Interviewer: We start with an antibody Fv against a YqeG family HAD IIIA-type phosphatase, numbered sequentially along each chain.

Target: MKKNKRGLVANYFKPSMYVRSFKDVNINSLKEQGIKLFLCDLDNTLVPHYTRLPNKEVLRFIKTVESYGMEFVVVSNNTKKRVDMFCKRANIKQWKGNAKKPLKSSISDIMKNSSVKPRETIFMGDMIITDILIANRMKMESILVQPLVSTDYKMSALHTFLENVIYKRLEKKNILKRGKYSLGHLKTSFELL

Starting design: VH: QVQLQQSGTELMRPGASVKISCKAFGYSSDFLTMNWMKQRPGQGLDWIGYISPGSGSTTNNRKFKGKATLTVDRSSSTAYMELSSLTSEDSAVYYCARSGLIGGSLDYWGQGTLVTVSA VL: DIVLTQSPTYLAVSLGQRATISCRASESVDNGVFSYMHWYQQKPGQPPKLLIYRASNLESGIPARFSGSGSRTDFTLTINPVETDDVATYYCQQGKSDPATFGSGTKLEIK

This is the structural model for those sequences.
């Protein structure tokens, strides 16, 4: 008798939190769960891909994360020039451009240069096949957000197809339904009581 | 393991320029900033500035504007500081140090480079 | 620029006793929940070595007899018990605002 592979799909593709936007993240819940390092995608996560610079809402979000005692690091597959321009305006001194997600190399570099454990790290992004996959492969917490605009610009039709297939698999297994968001809290032991 | 290795002692004359190197080992140097400090004998530390190795962009202390120029060679993982128009006031030990990810502190330092400027 | 004032300039402590070094900032170095104040040890002919980051966090590999405390403008480095290896100059440094600034140093000696 073959084991049901529901756990395998969840192991790679289930986020720790599913919200519409970064504005819906309960940042205090991250601090309460011991998060020390906030890794964040740039395009369609903080700003639309065509927006070069952060707006006031993004700047306030970053400042709030930092005020809760977390280091904020941008990790993007976009060019180093693009990421630098954004991070300079946001006063983010540490970032990774050309990160080549879901490959582990850039995230492994970050983790090697810190005393922070994967369980103390959260990765926020808009794409399951890059952002959530790398977080789960590195055994980190993860936040999936709705892309701010259409993702047709990002990747080949193949990437869009794979993303949609994964959403359908997660829905079929009652793990996650596209457009049905959580309350923006990182899971706590209180959920067990 | 992380190491920063600086270039050796420099004996210079007034008006000359000197370029000090800081080679990084044991980590990817393409995202953590490299800082530079000056320490005169028996005195405290002055922060000169930092360079982002990912972009090459710099932030300098106003006290060193026009004195110190920070650059990086990403292919060799080496940061550089050039001191121009040297005077006796530039005689000091110069340190490179990287910013740590957590805490934003200076977690690893080079061994220091002594620059002596005399007529 | 944020000015950091260390006291005392010189400190003589008997082996096995407690050493306490103060650092006062001309303005708050806090950003929300924690403080961007760091502590370094420097021995003659050596670069500074990070001891404490963000006021109270012990750097990996640093002995537990070193500790830090404080917030906003008033910070303390404590060495307890003092050992012979602790003879050095100690600096505080703020990372809140550019330019980063250092205290003038406290030289620790054994009585």
């Amino acid at each position: 008798m073959k084991k049901n592979k529901r756990g395998l799909v969840a192991n790679y593709f289930k986020p720790s939190m599913y919200v519409r936007s970064f504005k819906d993240v309960n940042i205090n819940s991250l601090k309460e769960q011991g998060i020390k390092l906030f890794l964040c995608d740039l395009d369609n996560t903080l700003v639309p891909h065509y927006t070069r610079l952060p707006n006031k809402e993004v700047l306030r979000f970053i400042k709030t994360v930092e005020s809760y005692g977390m280091e904020f690091v941008v990790v993007s597959n976009n060019t180093k020039k693009r990421v630098d321009m954004f991070c300079k305006r946001a006063n983010i001194k540490q970032w990774k451009g050309n990160a080549k997600k879901p490959l582990k190399s850039s995230i492994s570099d970050i983790m090697k240069n810190s005393s922070v454990k994967p369980r103390e790290t959260i990765f926020m992004g808009d794409m399951i096949i890059t952002d959530i996959l790398i977080a789960n492969r590195m055994k980190m917490e993860s936040i999936l957000v709705q892309p701010l605009v259409s993702t047709d610009y990002k990747m080949s039709a193949l990437h869009t197809f794979l993303e949609n297939v994964i959403y359908k698999r997660l829905e079929k297994k009652n793990i996650l339904k596209r457009g049905k968001y959580s309350l923006g809290h990182l899971k706590t032991s209180f959920e067990l009581l | 393991q992380v190491q920063l290795q600086q270039s050796g002692t420099e004996l210079m004359r007034p008006g000359a320029s000197v370029k000090i190197s800081c080679k990084a080992f044991g980590y990817s140097s393409d995202f953590l900033t490299m800082n530079w400090m000056k320490q005169r004998p028996g005195q405290g530390l002055d922060w000169i500035g930092y360079i982002s190795p990912g972009s090459g962009s710099t932030t300098n202390n106003r006290k060193f504007k026009g004195k110190a120029t920070l650059t990086v060679d990403r292919s060799s993982s080496t940061a550089y500081m050039e001191l121009s128009s040297l005077t006796s006031e530039d005689s000091a030990v110069y340190y490179c140090a990287r910013s740590g990810l957590i805490g934003g502190s200076l977690d690893y330092w080079g061994q220091g480079t002594l620059v002596t400027v005399s007529a | 620029d944020i000015v950091l004032t260390q006291s005392p300039t010189y400190l003589a402590v008997s082996l096995g006793q407690r050493a306490t070094i103060s650092c006062r900032a001309s303005e708050s170095v806090d950003n929300g929940v924690f403080s961007y104040m760091h502590w370094y040890q420097q021995k003659p002919g050596q670069p500074p070595k990070l001891l404490i980051y963000r006021a109270s966090n012990l750097e990996s590999g640093i002995p537990a007899r070193f500790s830090g405390s404080g917030s906003r403008t008033d910070f303390t480095l404590t060495i307890n018990p003092v050992e012979t290896d602790d003879v050095a100059t100690y600096y505080c440094q703020q990372g809140k605002s550019d330019p980063a600034t250092f205290g003038s140093g406290t030289k620790l000696e054994i009585k």

How does it sit?

Designer: The heavy-chain loops cover the target's Q94–K96 strand and the helix bearing I110 and N113. The light chain meets the target around S67–G69 and at K93. All structures and outcomes here are computed predictions, plausible but unmeasured.

Interviewer: Do heavy-chain T33->L and light-chain N31->K together strengthen, weaken or preserve binding?

Designer: Strengthen it, by this estimate. Both original residues only graze the target. The longer leucine packs against target K93, and the lysine forms a salt bridge with target E66. Either gain could outweigh the packing lost at target V116 and Y68. This variant becomes the current lead.

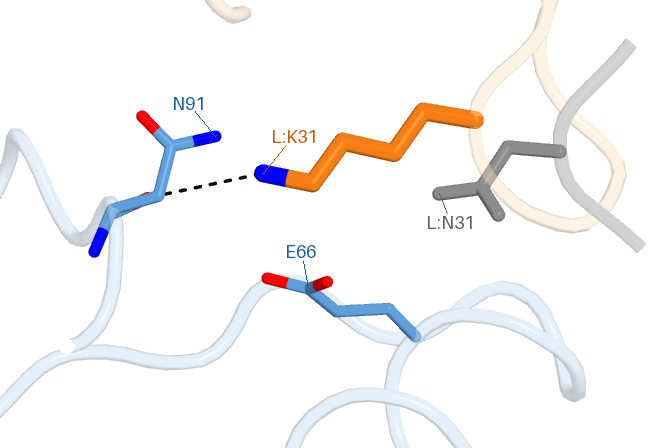
Light-chain N31->K near target E66 and N91, with the old side chain gray, the new one orange and target residues blue. Here and below, any dashes link polar atoms that lie close in one sampled model; some don't hold up in repeat predictions, and the text doesn't count them.

Interviewer: Do heavy-chain S55->A, S57->H and L101->V loosen the hold?

Designer: Yes, the predicted hold is reduced. Both serines give up hydrogen bonds to target D84, although histidine packs there and on K88. In CDR-H3, the shorter valine gains a backbone hydrogen bond to target Q94 but no longer reaches L37. The lost hydroxyls are a plausible cause, though not an isolated one.

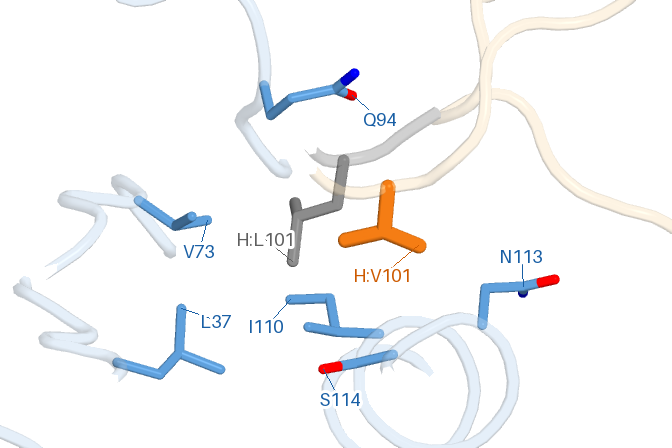
Heavy-chain L101->V near target L37, Q94, N113 and S114.

Interviewer: Is the variant with heavy-chain S29->E and D30->L plus light-chain G32->R worse than the current lead?

Designer: Yes, it is predicted to be far worse, with no reliable pose. In the lead, heavy-chain S29 hydrogen-bonds to target D109, heavy-chain D30 forms salt bridges with target K80 and K96, and the glycine skims target E66 and S67. Glutamate may repel D109, and leucine cannot pair with lysines.

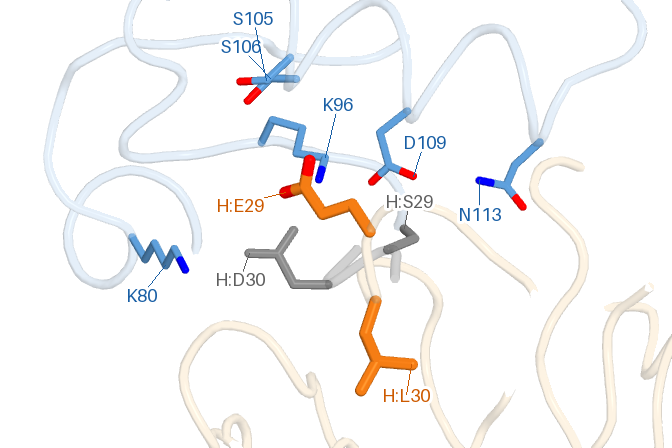
Heavy-chain S29->E and D30->L, laid onto the earlier pose, near target K80, K96 and D109.

Interviewer: Does heavy-chain L101->I alone bind less well?

Designer: No, about as well, in the prediction. Leucine lies against target L37, Q94 and S114, while isoleucine packs on I110 and S114. This largely nonpolar patch seems to accept either shape. The lead keeps leucine.

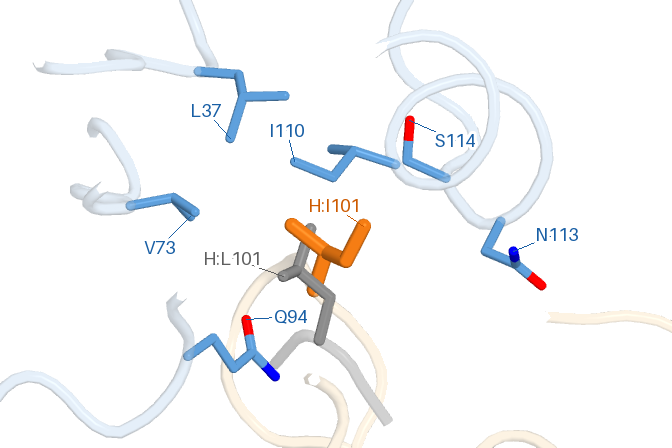
Heavy-chain L101->I near target L37, Q94, I110 and S114.

Interviewer: Is heavy-chain F31->I an improvement?

Designer: No, it's a predicted step backward. The CDR-H1 phenylalanine spans target K96, D109 and I110, whereas isoleucine keeps only I110. A broad ring apparently bridges strand and helix better than a compact, branched side chain.

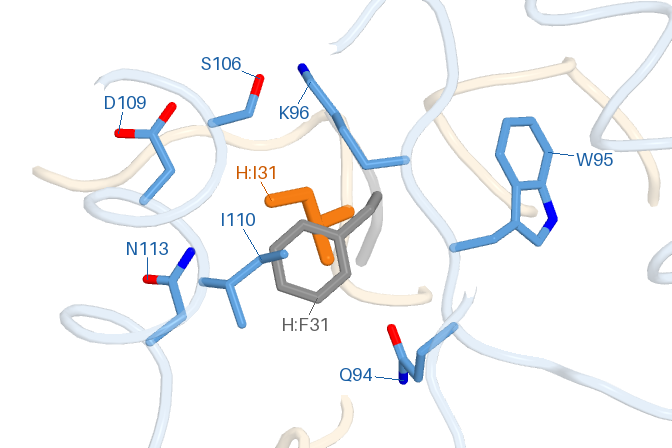
Heavy-chain F31->I near target K96, D109 and I110.

Interviewer: What is your estimate for light-chain F34->T?

Designer: It strengthens predicted binding and joins the current lead. The ring rests on target G69, which threonine scarcely reaches, so direct contact doesn't explain the gain. Less bulk may let CDR-L1 settle, since light-chain V33 gains a backbone hydrogen bond with target S67. Heavy-chain Y27 and R74 pick up packing on target N113 and K80, while heavy-chain S29 and D30 lose their bonds to target D109 and K80.

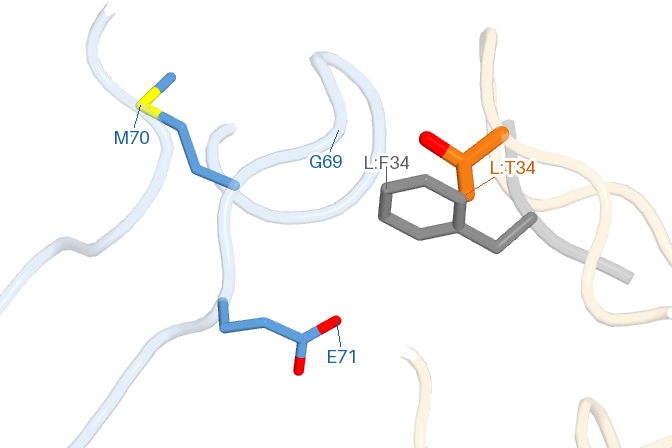
Light-chain F34->T near target G69, M70 and E71.

Interviewer: Do heavy-chain S28->R and L32->T with light-chain G32->L reduce the hold?

Designer: Yes, the predicted hold falls sharply, and no dependable pose emerges. The replacements remove a serine that hydrogen-bonds to target D109, shorten a leucine lying on target N113, and add bulk beside target S67. Any of these could disturb the fit.

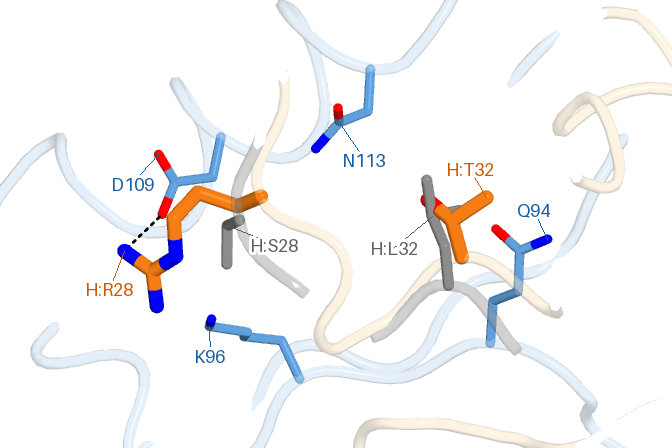
Heavy-chain S28->R and L32->T near target K96, D109 and N113.

Interviewer: Is the variant with light-chain K31->R and Y53->L worse than the lead?

Designer: Yes, it is computed to be worse. By now the lysine only brushes target E66 and S67, as does arginine. Leucine loses the framework tyrosine's faint touch on target S115. These small differences explain little, though heavy-chain packing on target K80, D109 and N113 also thins.

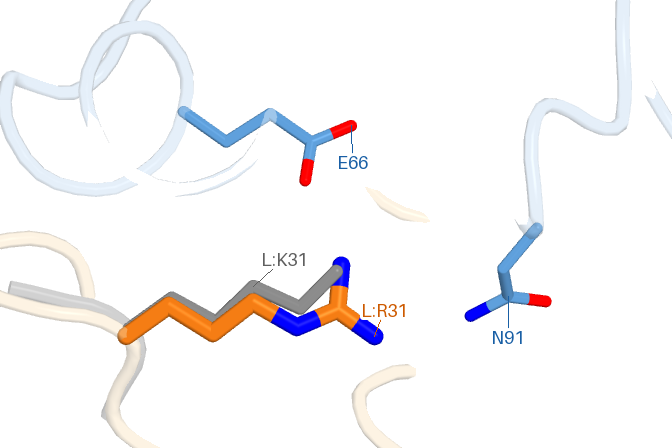
Light-chain K31->R near target E66 and N91.

Interviewer: Does heavy-chain F31->R with light-chain T34->S bind less well?

Designer: Yes, far less well in the prediction, which finds no convincing pose. Threonine has little contact with target G69 to lose, but phenylalanine covers target K96, D109, I110 and N113. Losing the ring and putting positive charge beside K96 is the likelier cause, although the replacements aren't separated.

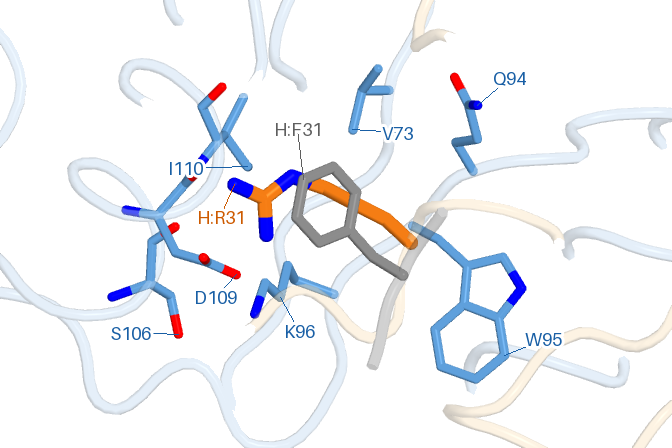
Heavy-chain F31->R, laid onto the earlier pose, near target K96, D109 and I110.

Interviewer: Do heavy-chain G100->L and L101->R with light-chain G32->N improve on the lead?

Designer: No, they're a large predicted step backward, leaving the pose uncertain. In the lead, heavy-chain G100 makes a backbone hydrogen bond to target Q94, and a side chain might crowd that approach. Arginine brings charge to leucine's patch by target L37, while asparagine replaces a glycine grazing target S67.

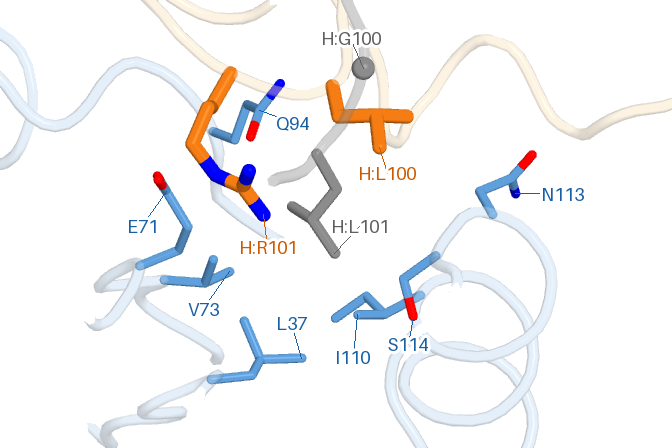
Heavy-chain G100->L and L101->R, laid onto the earlier pose, near target L37, V73 and Q94.

Interviewer: Would heavy-chain Y27->T and L101->R strengthen, weaken or preserve binding?

Designer: Weaken it greatly, by this estimate, again without a trustworthy pose. The tyrosine that packs on target N113 is gone. Arginine in place of the leucine against target L37, Q94 and S114 is a recurring suspect, but still not isolated.

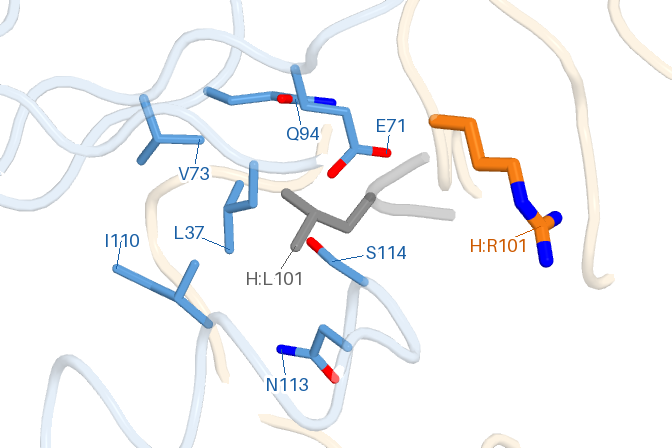
Heavy-chain L101->R near target L37, Q94, I110 and S114.

Interviewer: Does heavy-chain L101->K by itself loosen the hold?

Designer: Yes, the predicted hold is much reduced. Yet lysine keeps leucine's contacts, adds target I110 and N113, and makes a backbone hydrogen bond to target Q94. The likely cost is burying a charge without an acidic partner, which extra contact cannot repay.

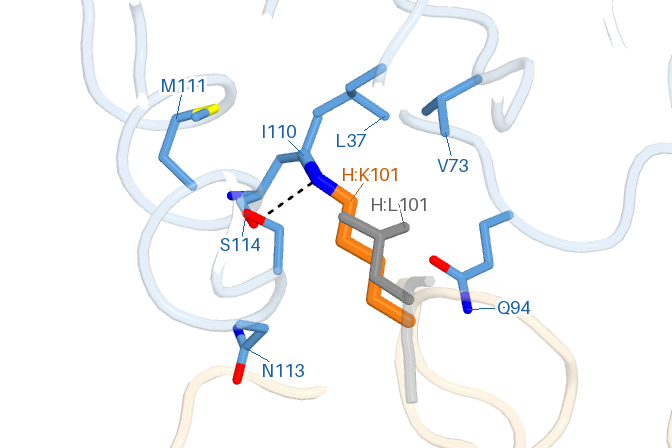
Heavy-chain L101->K near target L37, Q94, I110 and N113.

Interviewer: Is the variant with heavy-chain L101->R and I102->D plus light-chain V33->N worse?

Designer: Yes, it is predicted to be far worse, and its placement is unresolved. Besides charging leucine's patch, it swaps an isoleucine packed on target E71 and V116 for an acid that E71 could repel. Asparagine also replaces the valine resting on target Y68.

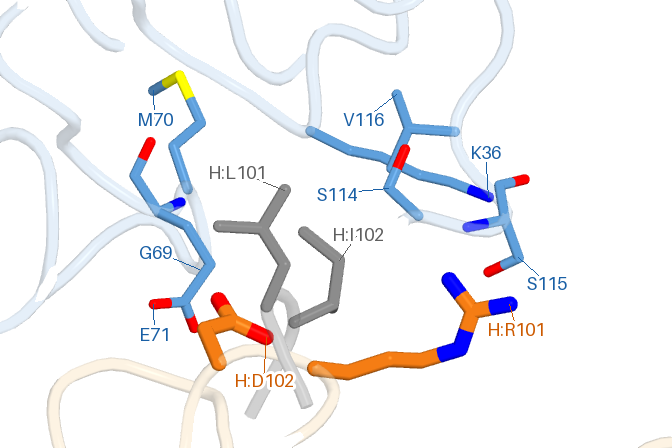
Heavy-chain L101->R and I102->D, laid onto the earlier pose, near target E71, S114 and V116.

Interviewer: Do heavy-chain L101->I and S105->K with light-chain Y36->D bind less well than the lead?

Designer: No, they are predicted to bind better, and all are carried forward. Isoleucine trades target L37 and Q94 for I110 and N113, keeping S114, and light-chain K31 now packs on target E66. Heavy-chain position 105 has no lasting target contact before or after, and aspartate loses tyrosine's slight touch on target E71. Isoleucine alone was neutral in an earlier lead, so the contacts leave this gain largely unexplained.

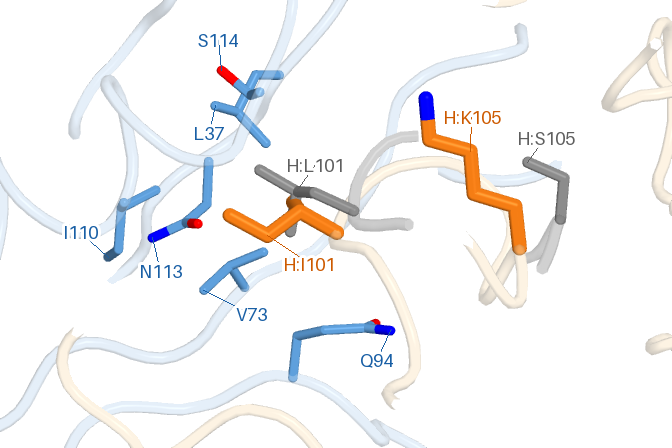
Heavy-chain L101->I and S105->K, with target L37, I110, N113 and S114.

Interviewer: Are heavy-chain S52->N and I101->V with light-chain Y53->F an improvement?

Designer: No, they're predicted to be on par, so the lead stands. Asparagine, like serine, only grazes target W95, and phenylalanine drops a marginal contact with target S115. Valine loses target I110 but keeps N113 and S114, while heavy-chain S57 gains a hydrogen bond to target K88. A smaller nonpolar residue seems tolerable here.

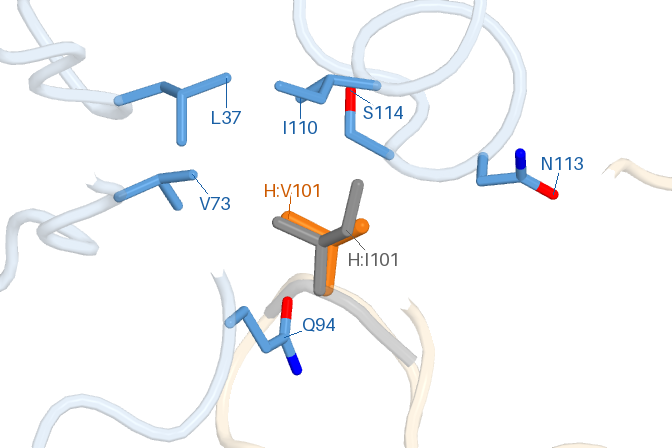
Heavy-chain I101->V near target I110, N113 and S114.

Interviewer: What do you estimate for heavy-chain Y50->F with light-chain R54->K and D98->L?

Designer: Weaker binding, by this estimate. Lysine preserves arginine's salt bridge to target E71. Target K93, however, loses both the tyrosine's packing and the aspartate's salt bridge, which probably accounts for the decline.

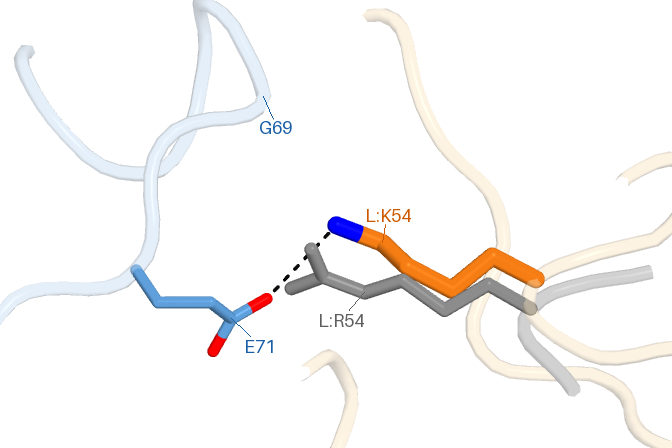
Light-chain R54->K near target G69 and E71.

Interviewer: Which design comes out best overall?

Designer: The one carrying heavy-chain T33->L, L101->I and S105->K with light-chain N31->K, F34->T and Y36->D. It is predicted to bind far better than the start, with a confidently modelled interface.

Final design: VH: QVQLQQSGTELMRPGASVKISCKAFGYSSDFLLMNWMKQRPGQGLDWIGYISPGSGSTTNNRKFKGKATLTVDRSSSTAYMELSSLTSEDSAVYYCARSGIIGGKLDYWGQGTLVTVSA VL: DIVLTQSPTYLAVSLGQRATISCRASESVDKGVTSDMHWYQQKPGQPPKLLIYRASNLESGIPARFSGSGSRTDFTLTINPVETDDVATYYCQQGKSDPATFGSGTKLEIK

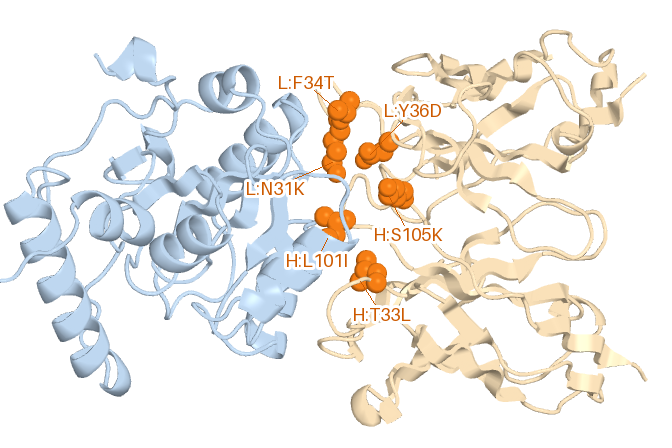
The final complex, with the target pale blue, the binder pale orange and side chains that differ from the start as orange spheres.

Interviewer: What does this target want from a binder?

Designer: The predictions favor an aromatic ring at heavy-chain 31, across target K96 and I110, and an aliphatic residue at heavy-chain 101, by target S114. At light-chain 34 they prefer threonine to phenylalanine. Single replacements support those choices.

Combined replacements suggest the rest. Target K93 suits packing from heavy-chain L33 and Y50 and the charge of light-chain D98. Heavy-chain D30 pairs with target K96, while heavy-chain serines 28, 55 and 57 supply hydroxyls to target D109 and D84. CDR-H3 keeps G100 for a close backbone approach and nonpolar I102 against target V116. On the light chain, positive residues at 31 and 54 face target E66 and E71.

Above all, the predictions favor avoiding positive charge at heavy-chain 101 and loss of the ring at heavy-chain 31. Replacing light-chain G32 also looks risky, though it is never changed alone.